A tryptophan on a loop, flanked by two prolines and a leucine, is the landmark of this site on a Knr4/Smi1-like domain-containing protein from Streptosporangiaceae. Facing it is a 93-residue minibinder that makes contact through two helices. All structures and outcomes here are computed rather than measured, so real binding may differ.

Target sequence: MGLDLPPSYRQFLLFADGWGAEDDEACIRSVATVGWLRDLEPRLAEAFRPDGETPRSVPDDLYFVYGKEQDCIDLREEYVPDTLLVGHWNDGVTLLNPHVKTPEGEWEAWFLAPWLPGANRYVSFWELMKNDF

Starting binder: DSDLLRELKLERFLKKIERYYERHIRKLKKSKDPEKQEKYFKSFEKLYEAILKYIGKNASDDEKRKIVEEYKSQFEGTKEYFLKKREEREKKQ

Backbone model:
């Protein structure tokens, strides 16, 4: 990878280089199988690509709401293709978003699934693992 | 033993699905924005499809019957509610 991985995900990979097989109902990808959504799931990434015009992004005061009051419909679709695919649960995917980072270097983490109108968003991989996995 | 593991995974799946189910119903009923209502209902349909897909692969016949009985009534009631709201909206146009 050409980017520094977020600390919580790096620590997970050092502890367990992947968990589950890719054909299992749930997995966290290994260093050997992790990759960008646009590369690993191009059809899913293309489903969120704008129709030729710059999309209107979700405003900060709606997007940066975490926890109980978050509405998962407030997804910035323009971020989707350039997310790191790190796992799945059934038909949902676990993604890390480098467009939104903390000063400590954590990337925003998402669970994106057909049964959500957008994605559940968390401040870090670790928060996602605690709350969604 | 593999049967115990399967049963634990099914129980965990249903517990997580129930949380999604409750959230969808609440958001669908609270929303006054037709575009959001449509998105939440489409997601709700996908949630029911996910339940059927999972139990088709991972549940015994008895478990399937019980799960379908429990969720089918809730799904049909929610669908009827949404279709009625959609019809009311179309009459105002």
């Amino acid at each position: 990878m050409g980017l520094d991985l977020p600390p919580s995900y790096r620590q997970f990979l050092l502890f367990a280089d992947g968990w589950g097989a890719e054909d299992d109902e749930a997995c966290i990808r290994s260093v050997a199988t992790v990759g960008w959504l646009r590369d690993l799931e191009p059809r899913l990434a293309e489903a969120f690509r704008p129709d030729g015009e710059t999309p209107r992004s979700v405003p900060d005061d709606l997007y940066f709401v975490y926890g109980k009051e978050q509405d998962c419909i407030d997804l910035r679709e323009e971020y989707v293709p350039d997310t790191l695919l790190v796992g799945h649960w059934n038909d949902g995917v676990t993604l890390l978003n480098p467009h939104v980072k903390t000063p400590e270097g954590e990337w925003e983490a998402w669970f994106l699934a057909p049964w959500l109108p957008g994605a559940n968003r968390y401040v870090s991989f670790w928060e996602l693992m605690k709350n969604d996995f | 033993d593999s049967d115990l593991l399967r049963e634990l995974k099914l129980e965990r799946f249903l517990k997580k699905i129930e949380r999604y189910y409750e959230r969808h119903i609440r958001k669908l009923k609270k929303s006054k924005d037709p575009e959001k209502q449509e998105k939440y209902f489409k997601s709700f349909e996908k949630l029911y499809e996910a339940i059927l897909k999972y139990i088709g692969k991972n549940a015994s016949d008895d478990e399937k019957r019980k799960i379908v009985e429990e969720y089918k009534s809730q799904f049909e009631g929610t669908k009827e509610y949404f279709l009625k709201k959609r019809e009311e909206r179309e009459k105002k146009q």

That tryptophan is the target's W115. Nearby on the target lie a second tryptophan, W89, and acidic residues including E25, D71, D91 and D132. Each trial makes one edit to the working design, the best binder so far.

## Trial 1: R19H

Does R19H damage the interface? Yes, predicted binding suffers badly. The binder's R19, in helix 1, only grazes target N131, yet with histidine the binder cannot be placed reliably. So faint a contact does not explain the loss, though removing a positive charge near an acidic surface may contribute.

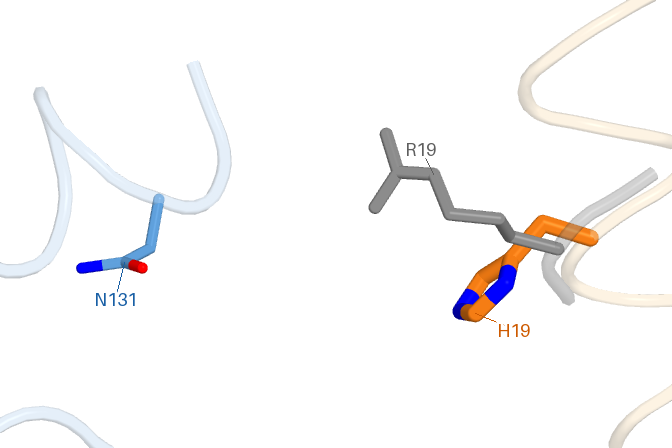
R19H near target N131, with the old side chain gray, the new one orange and target residues blue. In every panel, a dashed line is a polar contact in that particular model; only those that persist from model to model count as bonds in the text.

## Trial 2: K53R

Were the binder to carry K53R, how would it fare? Likely on par with the working design. In helix 2, either side chain forms a salt bridge with target D91, suggesting that the charge matters more than the group carrying it. The binder's A50 loses contact with target W115, and lysine stays.

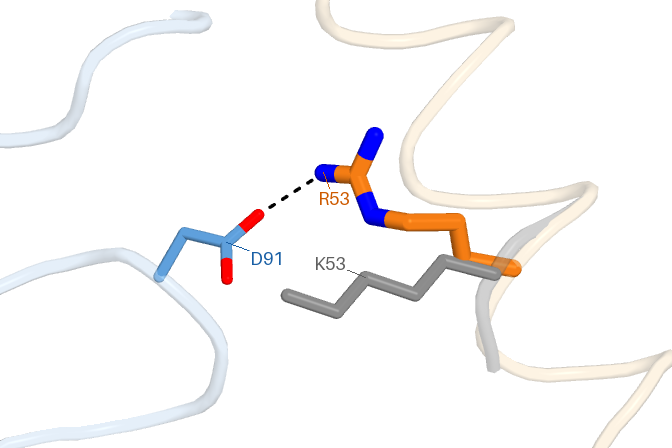
K53R beside target D91.

## Trial 3: Y40H

How does Y40H affect the favourability of binding? It is predicted to fall steeply. The binder's Y40, in helix 2, hydrogen bonds to target D71 and rests against I73 and P117. With histidine, no dependable arrangement of the complex emerges. The smaller ring probably cannot span both the polar partner and the nonpolar ones.

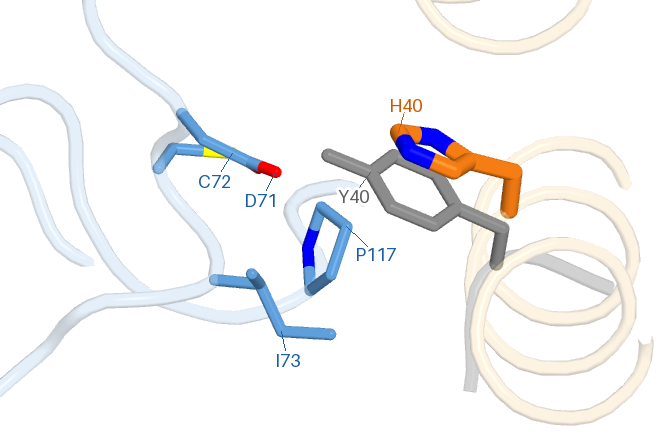
Y40H with target D71, C72, I73 and P117.

## Trial 4: I17E

Does I17E favour binding or disfavour it? The prediction strongly disfavours it. The binder's I17, in helix 1, lies against target W89, and glutamate leaves the binder's position uncertain. A likely reason is the cost of burying a negative charge against an aromatic ring on an already acidic site.

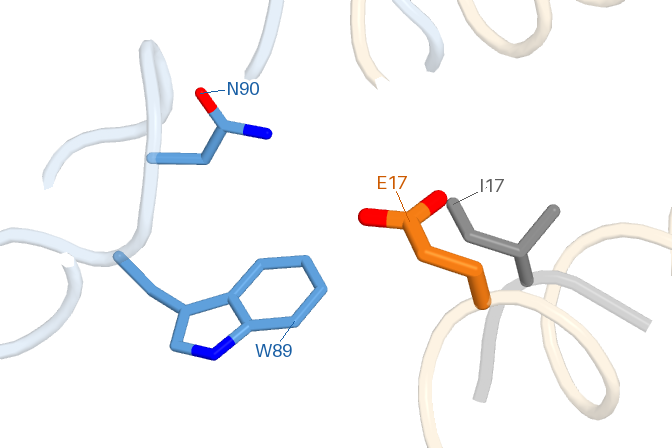
I17E with target W89 and N90.

## Trial 5: K39R

How does K39R compare with the working design? It probably outperforms it. In helix 2, arginine keeps lysine's contact with target I73 and adds a hydrogen bond to the backbone of P117, plausibly through its longer reach and extra donor groups. The binder's Y54 also gains contact with target N90. K39R joins the working design.

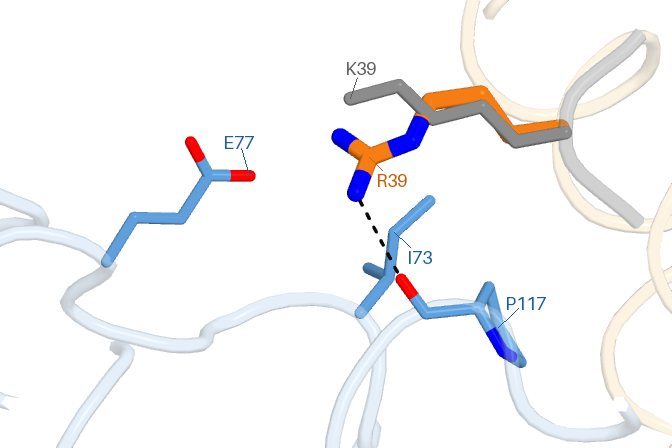
K39R with target I73, E77 and P117.

## Trial 6: Y40H

With R39 next door, does Y40H harm the interface? Yes, binding is again expected to suffer greatly. Tyrosine holds target D71, I73 and P117 as before, while the histidine variant has no trustworthy placement. The neighbouring arginine apparently cannot compensate.

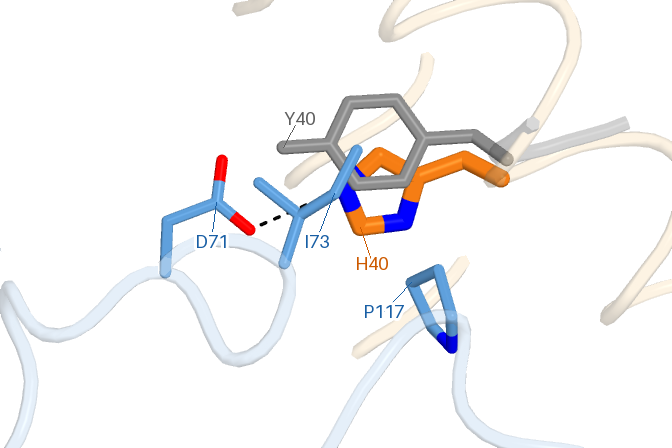
Y40H with target D71, I73 and P117.

## Trial 7: Y54R

How would a binder carrying Y54R fare? Likely far worse than the working design. The binder's Y54, in helix 2, hydrogen bonds to target E25 and leans on both E25 and N90. Arginine makes a salt bridge with E25 but gives up N90.

Elsewhere, the binder's F13 reaches target N90 and its K30 pairs with E69, while its Y40 loses I73 and its S43 loses L116 and P117. New charge pairs seem poor compensation for looser packing along helix 2.

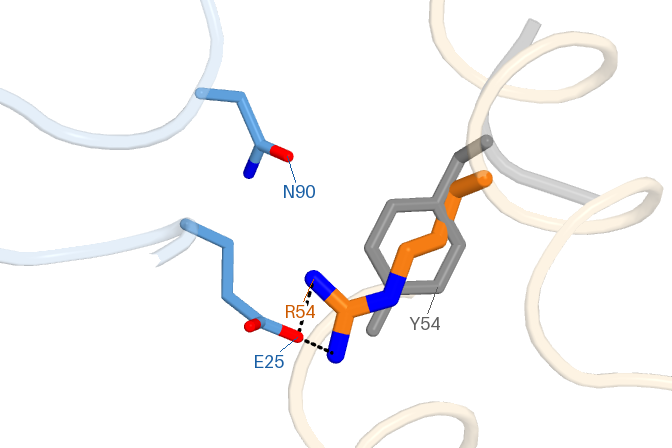
Y54R with target E25 and N90.

## Trial 8: K16Y

What does K16Y do to the favourability of binding? It drops sharply in the prediction. The binder's K16, in helix 1, lies along target W89 and hydrogen bonds to the backbone of D132. Tyrosine touches both target tryptophans and hydrogen bonds to W115, but the D132 bond disappears, as does the one from the binder's Y20. Those links to D132 may be worth more than added aromatic contact.

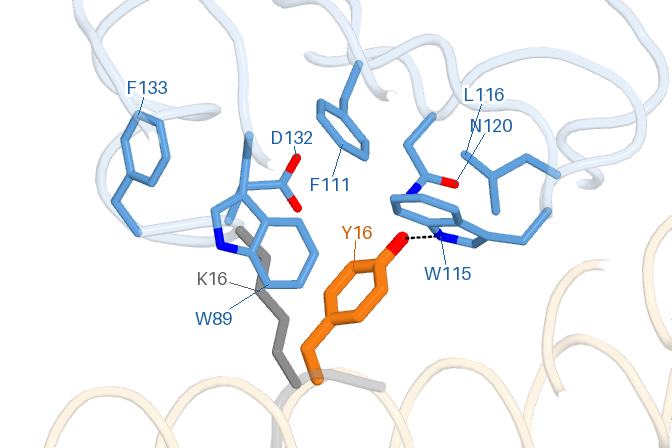
K16Y amid target W89, F111, W115, L116, N120, D132 and F133.

## Trial 9: Y40L

Does Y40L work for binding or against it? Heavily against it, by prediction. Leucine is nonpolar enough for target I73 and P117 but cannot hydrogen bond to D71, and the complex cannot be modelled with confidence. Together with the histidine results, this suggests that the position needs tyrosine's large ring and far-reaching hydroxyl.

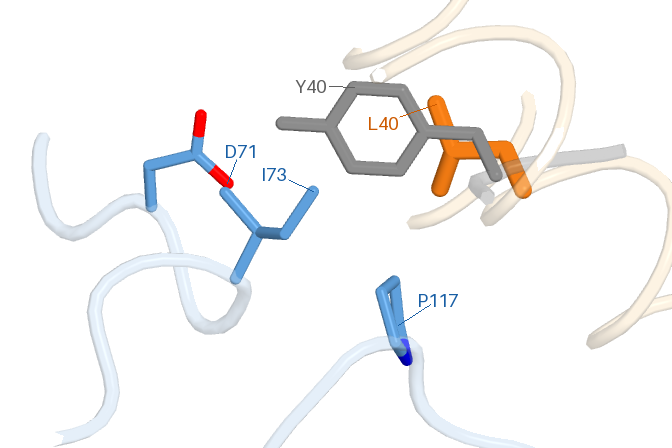
Y40L with target D71, I73 and P117.

## Trial 10: K16R

How does K16R measure up to the working design? It probably underperforms it. Arginine keeps the contacts with target W89 and the D132 backbone and adds a salt bridge to D132, while the binder's H24 gains contact with target L116. These gains do not explain the decline. Since tyrosine also fares poorly, lysine's slimmer tip may simply fit better.

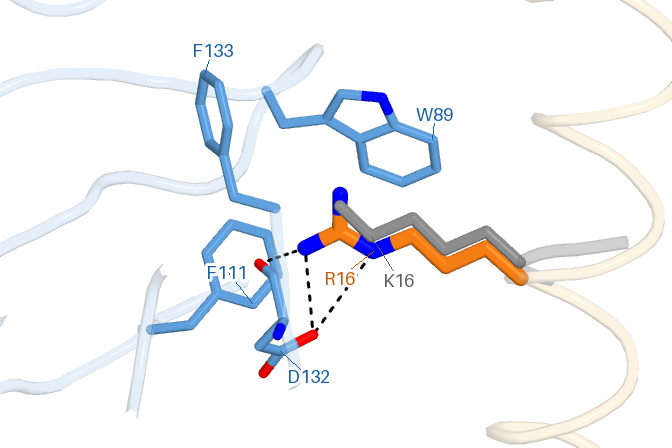
K16R with target W89, F111, D132 and F133.

## Trial 11: Y54T

Is Y54T damaging to the interface? Yes, modelled binding weakens greatly. Threonine hydrogen bonds to target N90 but no longer reaches E25. The binder's Y20 gains target W89 and its K30 pairs with E69, yet its Y40 loses I73 and its S43 loses P117. Arginine brought similar losses, so tyrosine may help seat the whole of helix 2.

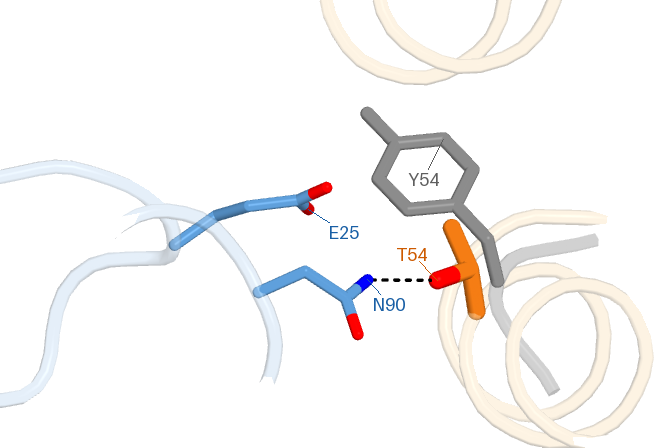
Y54T with target E25 and N90.

## Trial 12: R39N

Were the binder to take on R39N, how would it do? Probably much worse than the working design. Arginine lies against target I73 and bonds to the P117 backbone, whereas asparagine leaves the docking in doubt. Lysine and arginine both offer a long chain and a positive charge, and asparagine's lack of either may be the trouble.

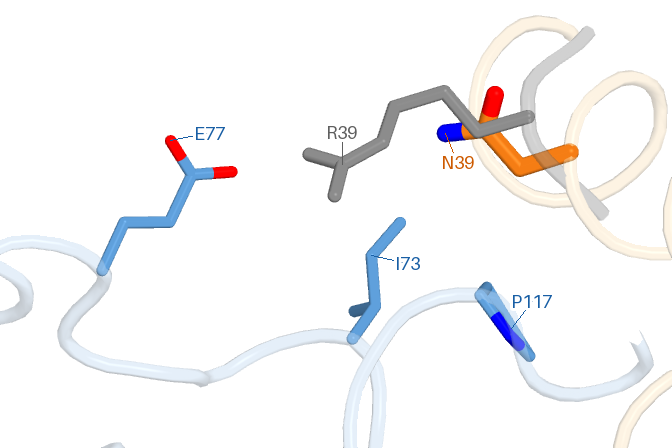
R39N with target I73, E77 and P117.

## Trial 13: H24F

How does the favourability of binding respond to H24F? It is computed to go down a long way. The binder's H24, in helix 1, only brushes target W115 and P117 in this comparison, though it hydrogen bonds to the W115 backbone in the starting design. Phenylalanine makes no consistent contact with the target. Its larger ring, unable to hydrogen bond, may suit this backbone edge poorly.

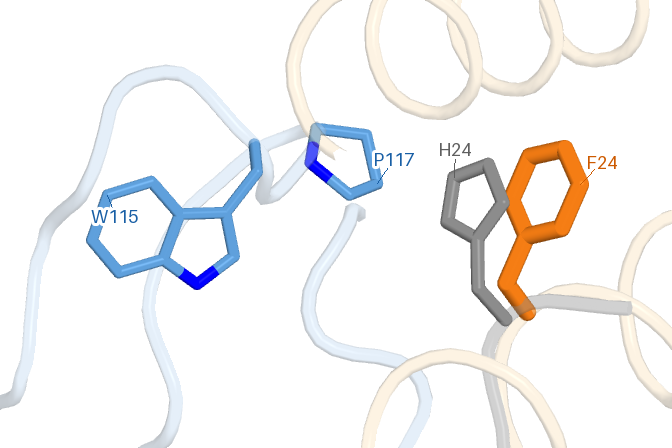
H24F near target W115 and P117.

## Trial 14: R12W

Does R12W help binding or hinder it? It is expected to hinder it severely. The binder's R12, in helix 1, hydrogen bonds to the backbone of target F133. Tryptophan instead nestles against A26, W89 and F133. The binder's Y20 gains target W89, while its Y54 loses N90. The added nonpolar contact seems not to replace the lost bond and charge.

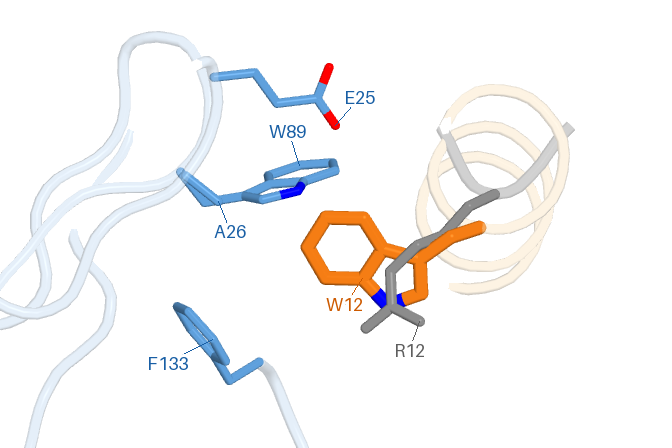
R12W with target E25, A26, W89 and F133.

## Trial 15: R23Q

How does R23Q stand against the working design? It likely does better. The binder's R23, in helix 1, merely skims target Q70 and N120. The shorter glutamine hydrogen bonds to N120, probably because its amide is well placed to meet the asparagine's. The binder's K30 also forms a salt bridge with target E69. R23Q is carried forward alongside K39R.

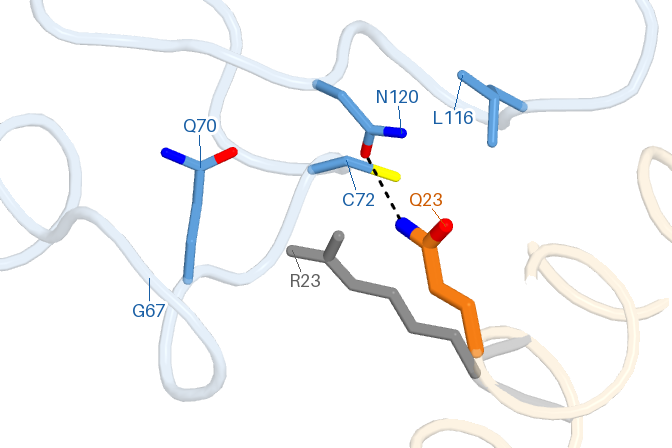
R23Q with target G67, Q70, C72, L116 and N120.

## Trial 16: K36L

Does K36L hurt the interface? Yes, binding likely suffers. The binder's K36, in helix 2, now lies against target I73 and forms a salt bridge with D74. Leucine, shorter and uncharged, makes only glancing contact with D71 and I73.

The binder also loses its R12 bond to target F133, its Y40 contact with I73 and its Y54 bond to E25. The salt bridge may help steady the wider interface.

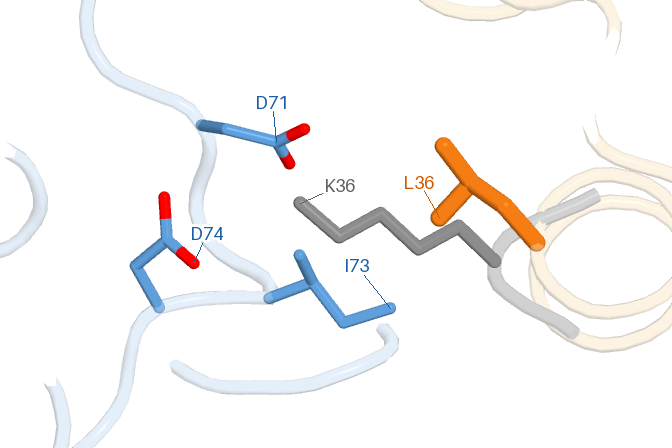
K36L with target D71, I73 and D74.

## Trial 17: H24K

How would the binder fare with H24K? Likely far worse than the working design. Here both histidine and lysine hydrogen bond to the backbone of target W115, and the binder's K27 gains a bond to the backbone of target E69. The contacts leave the drop unexplained. Taken with the phenylalanine result, it hints that a compact polar ring fits best.

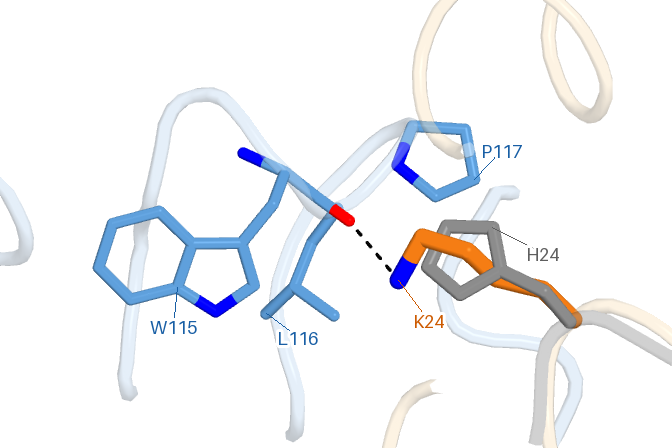
H24K with target W115, L116 and P117.

## Trial 18: K27H

How is the favourability of binding affected by K27H? It appears about unchanged in the prediction. In helix 1, both lysine and histidine hydrogen bond to the backbone of target Q70 and rest against D71. A donor that reaches the backbone seems sufficient, and lysine stays.

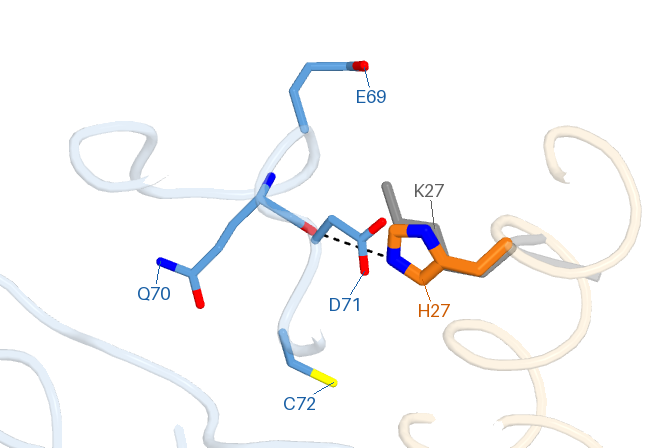
K27H with target E69, Q70, D71 and C72.

## What this target wants

The best design overall carries K39R and R23Q. It is predicted to bind far better than the start, with a confidently modelled interface.

Final binder: DSDLLRELKLERFLKKIERYYEQHIRKLKKSKDPEKQERYFKSFEKLYEAILKYIGKNASDDEKRKIVEEYKSQFEGTKEYFLKKREEREKKQ

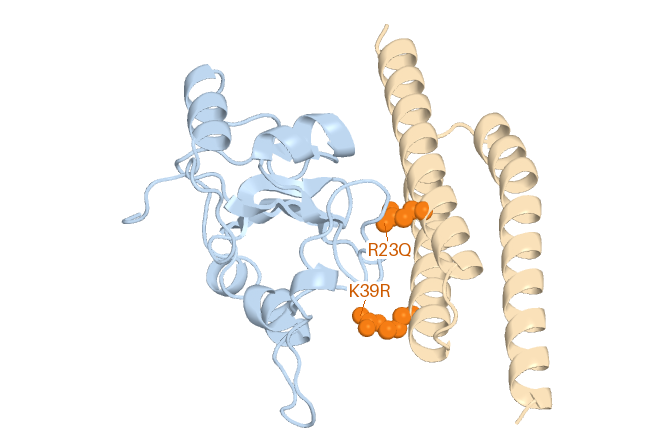
The whole final complex, with the target pale blue, the binder pale orange and the side chains that differ from the start as orange spheres.

The predictions favour a binder that surrounds the target's W115 loop. The binder's Y20, S43, K46, L47 and A50 all lie against W115, though none is tested by an edit. Its F13 and K16 cover target W89, and position 17 prefers isoleucine to an acid.

Around this core, the predictions favour tyrosines that both pack and hydrogen bond: binder Y40 at target D71, I73 and P117, and Y54 at E25 and N90. They also favour well-matched donors: R39 for the target's P117 backbone, Q23 for N120, H24 for the W115 backbone, K16 for the D132 backbone and R12 for the F133 backbone. Binder position 36 prefers lysine to leucine beside target D74, and position 19 prefers arginine to histidine. There is latitude at 53, which takes lysine or arginine, and at 27, which takes lysine or histidine.

Avoid replacing Y40 or Y54, shortening R39, or putting large aromatics at binder positions 12, 16 and 24. An extra salt bridge is no guarantee either: K16R and Y54R each add one, and both are predicted to bind less well.